# Minibinder design against an acyl-CoA thioester hydrolase from Hyphomicrobiales

Target sequence: MNATTKAPSRRRPVPSRRQDFFHFEDITTRWNDNDVYGHMNNAVHYALFDSVVNRWLHDVGRKHALRQDCIGLVVHSRCDYHAELAYPHRIVAGLRIDSLGQTSATYRVALFAEHGELAAAEGLFVHVYVDRATRRPQPLTEGLRTAMAGLLRPEA

Starting binder sequence: GNSFYIEIYLYADAAAQFPDFDNDGDGDDDLARFEAFAKDQKDELEAYYGNTPTYKFSVDDDKVFIVRYEFS

Computed backbone of the complex, before any changes:
């Protein structure tokens, strides 16, 4: 059994706003399909967050020739829970990219209640893209980078 | 196989939406709820990845509950 420790003080991140996202997916049925009633308020749906990223990446990767020789490895993930999502309302997932490197991308998935402007929960996923055979990081293809840039938040 | 880690941050106002234990609360009830959450989540992640993670949890300034899962 892991022991409880007191961590150093941390600044709480501000919940993302719906307007901060550029791709959306209705996940209401997937949320309800879990039908783990006792887990609605207490569970992290890591598989759900991960599937939003992977579905987008599959759709984009197919179109931009992301080949079987390039795979994304999750090297870090973080989930922040800010508020309970109300059952049985519509739940929408927003997807964006917080940063895009030469061989990496940081995805953010935010869950919004039907009329919520602030994220109730957020998942952050750091991917490193590698060659399937060697597992060495490799640069993203131009087509894929262009598609990913469409999920970046514009900066001044 | 990759080594990686997953961190979960549950902030106090979100934690206050956990079922009430009505145990004359001080922080022990909230901590017990978070420990149960962390154990349930460990089981889900273990099933998802097929590997048993190690994990630690902590409380930062009594305002955020943090659990970190490490896979090797």
């Amino acid at each position: 059994m892991n022991a409880t420790t007191k961590a150093p003080s941390r600044r709480r991140p501000v919940p993302s706003r719906r307007q901060d996202f550029f791709h959306f997916e209705d996940i209401t049925t997937r949320w309800n399909d879990n039908d783990v009633y006792g887990h609605m308020n207490n569970a992290v749906h890591y598989a759900l967050f991960d599937s939003v990223v992977n579905r987008w990446l599959h759709d984009v990767g197919r179109k931009h020739a992301l080949r079987q020789d390039c795979i994304g490895l999750v090297v870090h993930s973080r989930c922040d829970y800010h508020a309970e999502l109300a059952y049985p309302h519509r739940i929408v997932a927003g997807l964006r990219i917080d940063s895009l490197g030469q061989t990496s991308a940081t995805y953010r998935v935010a869950l919004f209640a039907e009329h919520g402007e602030l994220a109730a929960a957020e998942g952050l996923f750091v991917h490193v893209y590698v060659d399937r055979a060697t597992r060495r990081p490799q640069p993203l293809t131009e087509g894929l980078r262009t598609a990913m840039a469409g999920l970046l938040r514009p900066e001044a | 196989g990759n080594s990686f880690y997953i961190e979960i941050y549950l902030y106090a106002d979100a934690a206050a939406q956990f079922p009430d234990f009505d145990n004359d609360g001080d922080g022990d009830d909230d901590l017990a709820r978070f420990e149960a959450f962390a154990k349930d989540q460990k089981d889900e992640l273990e099933a998802y990845y097929g590997n048993t993670p190690t994990y630690k949890f902590s409380v930062d300034d009594d305002k955020v509950f943090i659990v970190r899962y490490e896979f090797s």

All structures and binding effects described here were predicted by computation, and none was measured.

## Round 1: Y11Q, A14H and E35S

The Y11Q, A14H and E35S form of the binder was predicted to grip the target less tightly than the starting design. The mutations removed an aromatic ring from the binder's first strand, enlarged a residue in its first helix and took a negative charge from its second helix. Neither version could be placed reliably on the target, so no contact explained the decline. The starting design remained the parent.

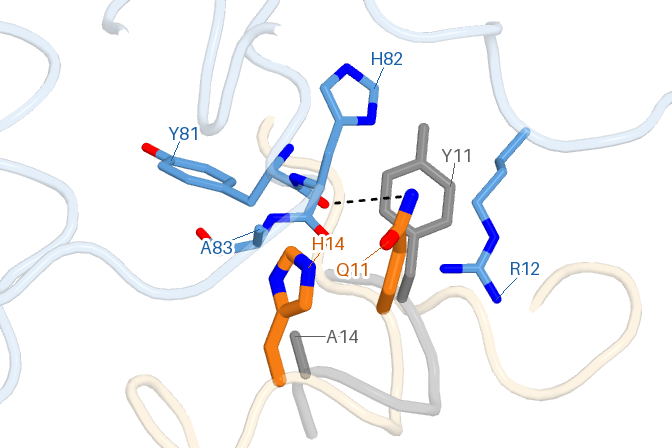
Binder mutations Y11Q and A14H, with the old binder laid onto the new pose, showing old side chains in gray, new ones in orange and target R12, Y81, H82 and A83 in blue. Here and below, any dashes link polar atoms that lie close in one sampled model; the text counts only contacts that most of the models share.

## Round 2: I6F

With I6F, predicted affinity for the target stayed about where it was. The parent had no dependable placement, whereas the new phenylalanine, in the binder's first strand, was modelled against target Y46, S77, C79 and F125. An aromatic ring is a reasonable match for that largely nonpolar patch, but these contacts brought no clear advantage, and the mutation was not kept.

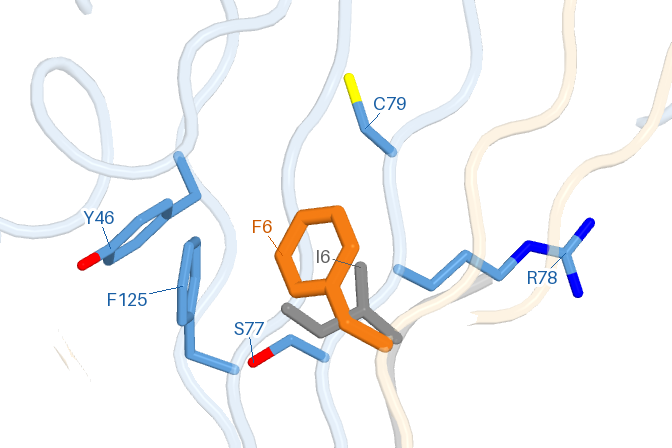
Binder mutation I6F with target Y46, S77, R78, C79 and F125.

## Round 3: Q41M

For binding to the target, Q41M was predicted to be roughly neutral. It replaced a polar amide in the binder's second helix with a flexible, nonpolar side chain. The binder's position was uncertain both before and after, so neither residue could be assigned a partner on the target. The parent was unchanged.

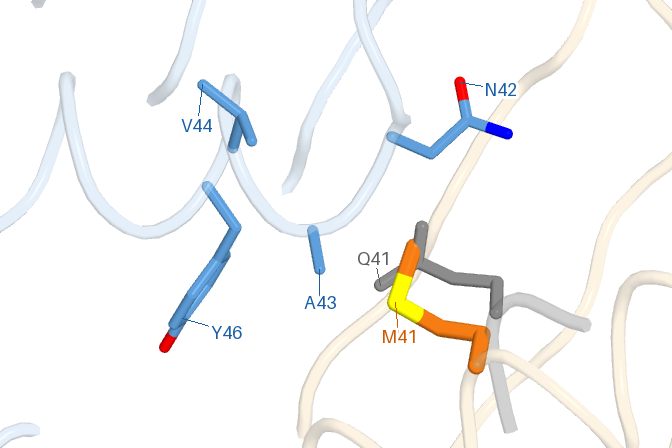
Binder mutation Q41M with target N42, A43, V44 and Y46.

## Round 4: F57S

The F57S form was expected to hold the target about as tightly as the parent. A large aromatic residue in the binder's second strand became a small polar one. With no trustworthy arrangement of the complex for either version, the result said little about what this position needed. F57 stayed.

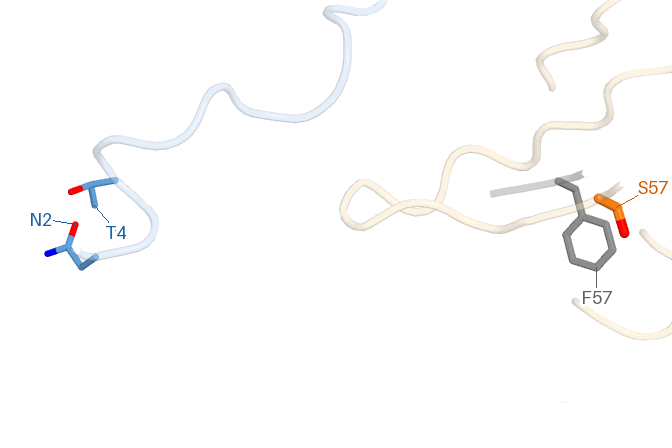
Binder mutation F57S with target N2 and T4.

## Round 5: N2Y

With N2Y, computed affinity for the target increased. Where the parent had lacked a settled position, the new tyrosine, in the loop before the binder's first strand, lay against target L73 and V74 and formed a hydrogen bond to the backbone of V74.

Tyrosine can cover aliphatic side chains with its ring while still offering a polar group, and asparagine has much less nonpolar surface. The mutation probably anchored this end of the binder on the target's strand. The N2Y design became the parent.

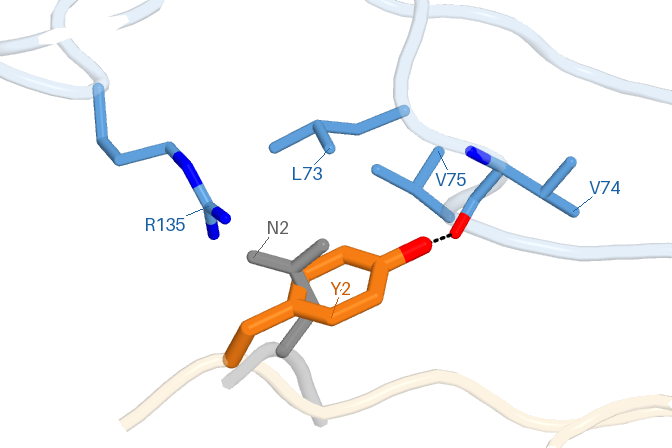
Binder mutation N2Y with target L73, V74, V75 and R135.

## Round 6: Q41M

On the parent carrying N2Y, Q41M was predicted to be beneficial for binding. The glutamine in the second helix had only grazed target Y46, and the methionine made similarly light contact with target Y46 and Y81. The binder also shifted on the target, and I8 in its first strand came to rest against target C79.

Methionine suits aromatic surroundings, but its own contacts were so slight that the gain may have come from reseating the binder. The same mutation had made no clear difference in round 3, which suggested that it helped only once the binder had a defined place to sit. It was carried forward.

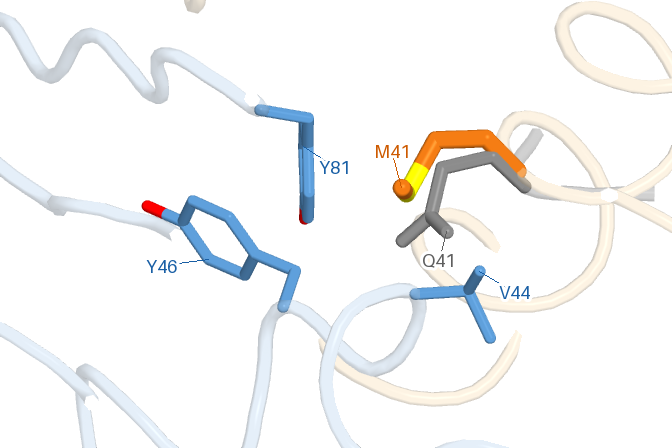
Binder mutation Q41M with target V44, Y46 and Y81.

## Round 7: Y5D

The Y5D form was predicted to grip the target more tightly. In the parent, Y5 of the first strand leaned on target H76, and its backbone was hydrogen-bonded to that of target S77. The aspartate preserved the backbone pairing and made a hydrogen bond to H76.

A carboxylate is a good acceptor for a histidine NH, so the likely explanation was that a directed polar interaction served this site better than ring packing. Y5D joined N2Y and Q41M in the parent.

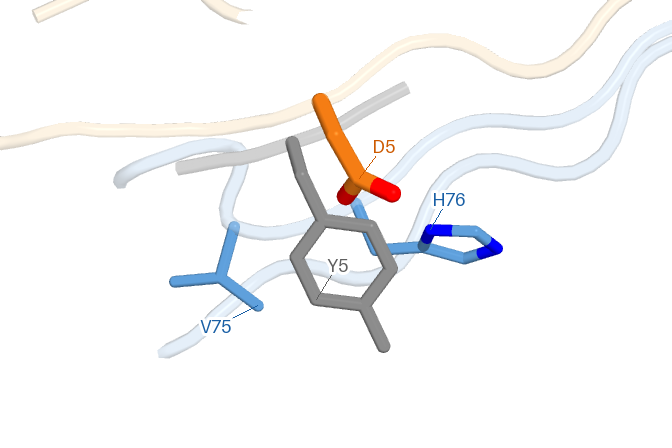
Binder mutation Y5D with target V75 and H76.

## Round 8: F4V

F4V lowered the expected affinity for the target. The phenylalanine, in the binder's first strand, had covered target V74 and V75, while the valine reached only V74. Neighbouring binder D5 gained a backbone hydrogen bond to target H76, but that did not make up the difference.

Valine is well suited to strands, so the loss was more plausibly one of reach: this nonpolar stretch of the target appeared to reward a larger side chain. F4 was retained.

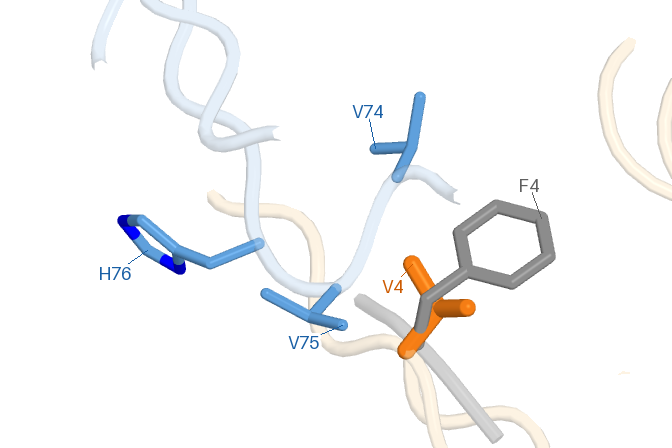
Binder mutation F4V with target V74, V75 and H76.

## Round 9: S58E

As far as predicted binding went, S58E was neutral. Neither serine nor glutamate at this position in the binder's second strand kept up any contact with the target. The added negative charge apparently had nothing to pair with, and the mutation was dropped.

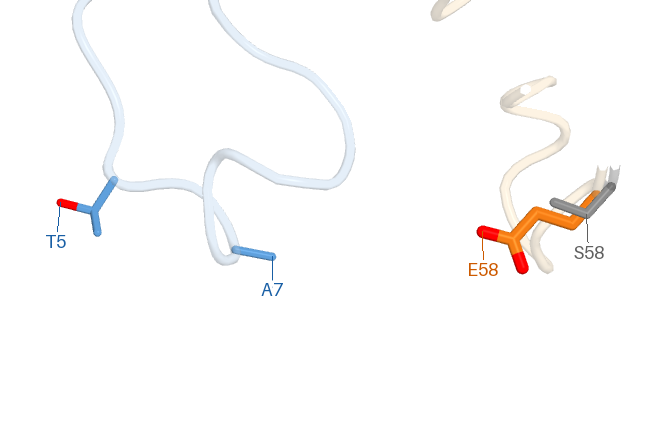
Binder mutation S58E with target T5 and A7.

## Round 10: I66H

The I66H form bound about as tightly as the parent in the prediction. Position 66, in the binder's third strand, had no lasting contact with the target as either residue. Elsewhere, packing was lost between binder E7 and target R78, binder M41 and target N42, and binder E44 and target A43. Those contacts may have been marginal, since losing them carried no clear cost. The parent kept I66.

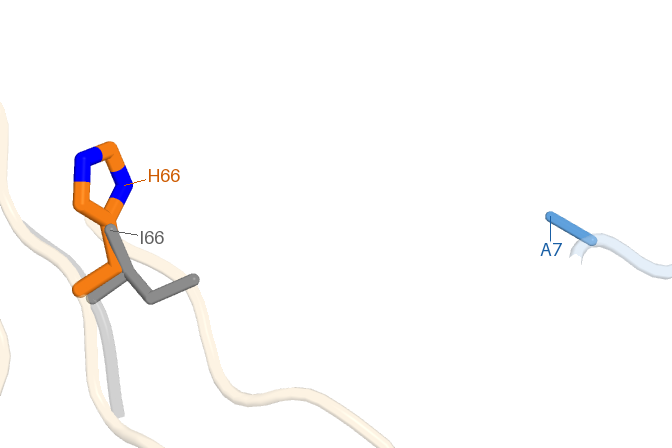
Binder mutation I66H with target A7.

## Round 11: F18L

With F18L, modelled affinity hardly moved. This residue, in the loop after the binder's first helix, only brushed target N42, whether it was phenylalanine or leucine. So light a contact probably gave the aromatic ring no advantage over another nonpolar group. The mutation was not adopted.

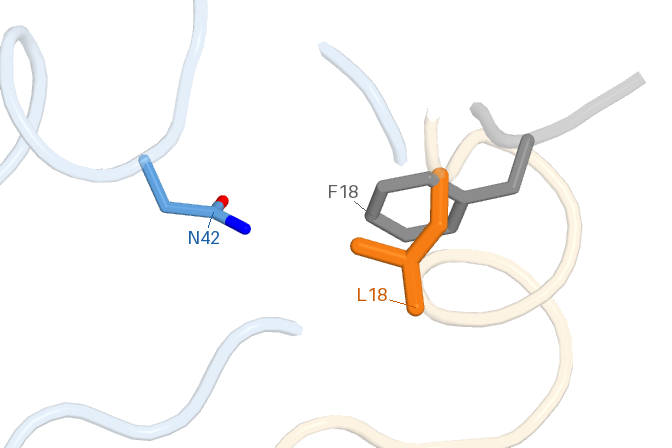
Binder mutation F18L with target N42.

## Round 12: Q17G, F37N and L45W

Together, Q17G, F37N and L45W were predicted to be severely detrimental to binding. Q17, in the binder's first helix, had rested on target E84, and glycine gave up that contact. In the second helix, F37 had packed against target N42, whereas asparagine merely skimmed target N41 and N42. W45 remained on target Y46, as L45 had been. The binder moved, and its A14 lost contact with target Y81, H82 and A83.

Glycine tends to destabilise helices, asparagine offers less packing surface than phenylalanine, and tryptophan needs more room than leucine. Any of these could have unseated the helices, and the damage could not be assigned to one mutation. All three were discarded.

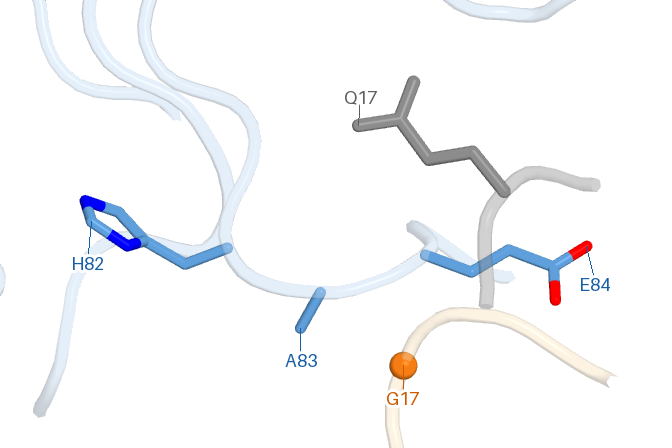
Binder mutation Q17G, with the old binder laid onto the new pose, beside target H82, A83 and E84.

## Round 13: L31F

The L31F form was computed to hold the target about as firmly as the parent. Neither side chain at this position in the second helix engaged the target consistently, so the extra aromatic surface presumably had nothing there to cover. The parent stayed as it was.

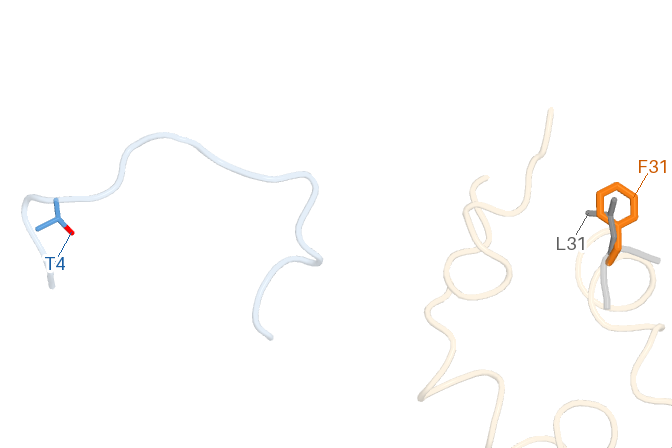
Binder mutation L31F with target T4.

## Round 14: I6V

I6V left the expected affinity essentially unchanged. Valine in the first strand still lay against target Y46, as isoleucine had, although binder M41 lost its packing on target N42 and A43, and binder E44 lost its contact with target A43. Phenylalanine had also been neutral here on the starting design, so position 6 seemed tolerant of nonpolar residues of different sizes. I6 was kept.

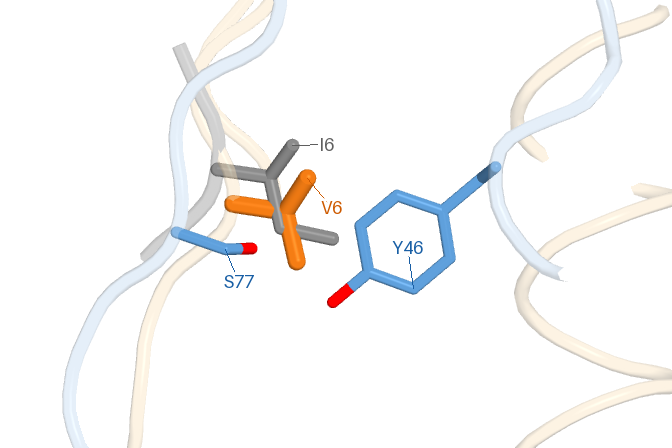
Binder mutation I6V with target Y46 and S77.

## Round 15: M41I

For binding, M41I was modelled as about neutral. In the current parent, M41 of the second helix sat against target N42 and A43, while isoleucine sat against target V44 instead. Binder F18 picked up target A43, but binder F37 left target N42 and binder E44 left target A43.

The branched side chain seemed to trade one set of contacts for another of similar worth. Alongside round 6, this suggested that nonpolar character mattered more here than exact shape. Methionine remained.

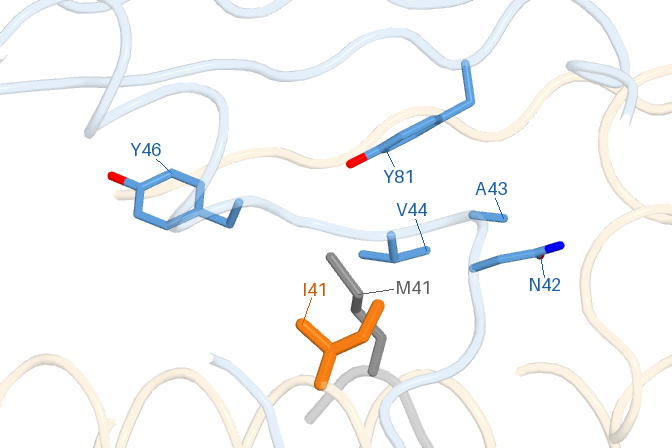
Binder mutation M41I with target N42, A43, V44, Y46 and Y81.

## Round 16: E7D, Y9F and Y49H

The form carrying E7D, Y9F and Y49H was predicted to grip the target less tightly. In the first strand, D7 preserved the packing of E7 on target H76 and R78 and its backbone hydrogen bonds with target S77 and C79. F9, like Y9, packed on target R78 and D80 and paired with the backbone of target C79 and Y81, and it also reached target R10. In the second helix, H49 both packed on and hydrogen-bonded to target Y46, as Y49 had.

The contacts therefore did not explain the decline. A shorter acid, a missing hydroxyl or a smaller ring might each have fitted less well, but none was tested alone. The set was rejected.

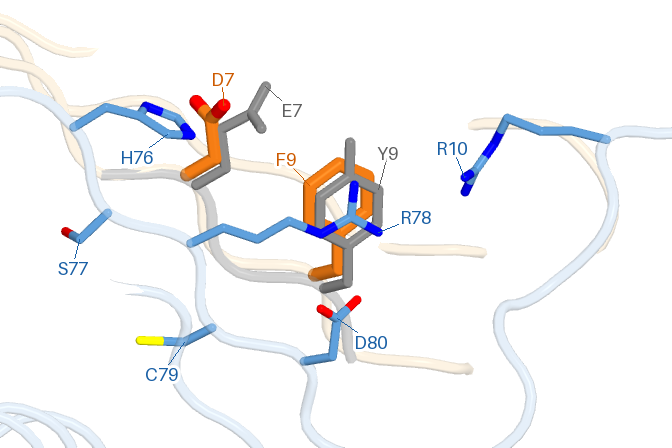
Binder mutations Y9F and E7D with target R10, H76, S77, R78, C79 and D80.

## Round 17: D13E, L31E and D60E

With D13E, L31E and D60E, predicted affinity rose. In the binder's first helix, E13 maintained the salt bridge that D13 had made with target R12. Position 31, in the second helix, still had no persistent target contact. In the second strand, E60 just reached target R10, which D60 had not engaged.

Glutamate is longer than aspartate and more comfortable in a helix, so it may have met these loop arginines more easily. L31E also added negative charge. The mutations were made together, so none could take the credit alone, and all three were kept.

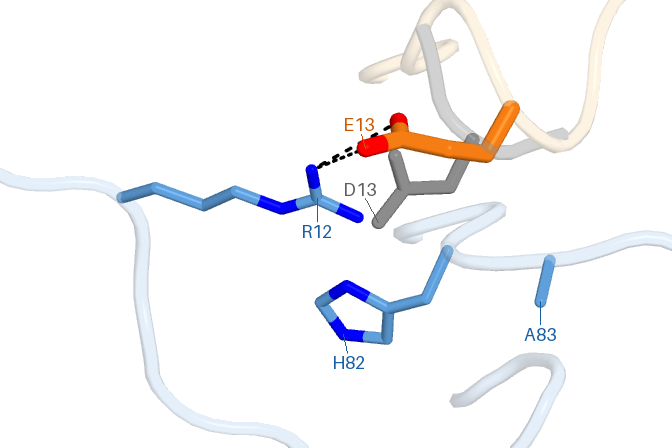
Binder mutation D13E with target R12, H82 and A83.

## The resulting design

The best design came from round 17 and carried N2Y, Y5D, D13E, L31E, Q41M and D60E. It was predicted to bind far better than the starting design, and its interface was modelled with confidence.

Final binder sequence: GYSFDIEIYLYAEAAAQFPDFDNDGDGDDDEARFEAFAKDMKDELEAYYGNTPTYKFSVEDDKVFIVRYEFS

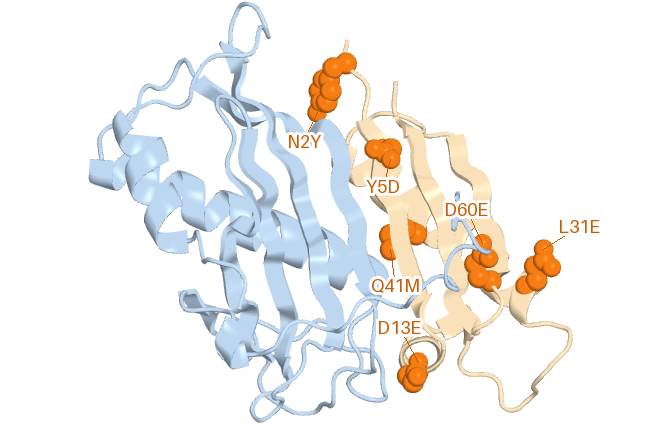
The whole final complex, with the target in pale blue, the binder in pale orange and the side chains that differ from the start as orange spheres.

## What the predictions favored for this target

The modelled interface was built on strand pairing, with the backbone of binder D5, E7, Y9 and Y11 hydrogen-bonded to target S77, C79 and Y81. At one end, the predictions favored large aromatics at binder positions 2 and 4, over target L73 to V75, followed by an aspartate at position 5 to hydrogen-bond with target H76. Further along, nonpolar binder I8 and L10 covered target C79 and Y81, and binder Y11 hydrogen-bonded to target D80. An acid at binder position 13 paired with target R12, while binder A14 and Q17 met the target loop from A83 to L85.

The binder's second helix covered the target helix running from N42 to D50. Position 41 favored a nonpolar residue, with methionine and isoleucine about equal. Binder F37 lay on target N42, and binder I6, L45, Y48 and Y49 gathered around target Y46, with Y48 also hydrogen-bonded to target D50. Single mutations at binder positions 6, 18, 31, 58 and 66 made little predicted difference.

The predictions argued against shrinking binder F4 and, most strongly, against combining Q17G, F37N and L45W. They also disfavored the seemingly conservative set of E7D, Y9F and Y49H, which showed that keeping the same contact partners did not guarantee the same computed affinity.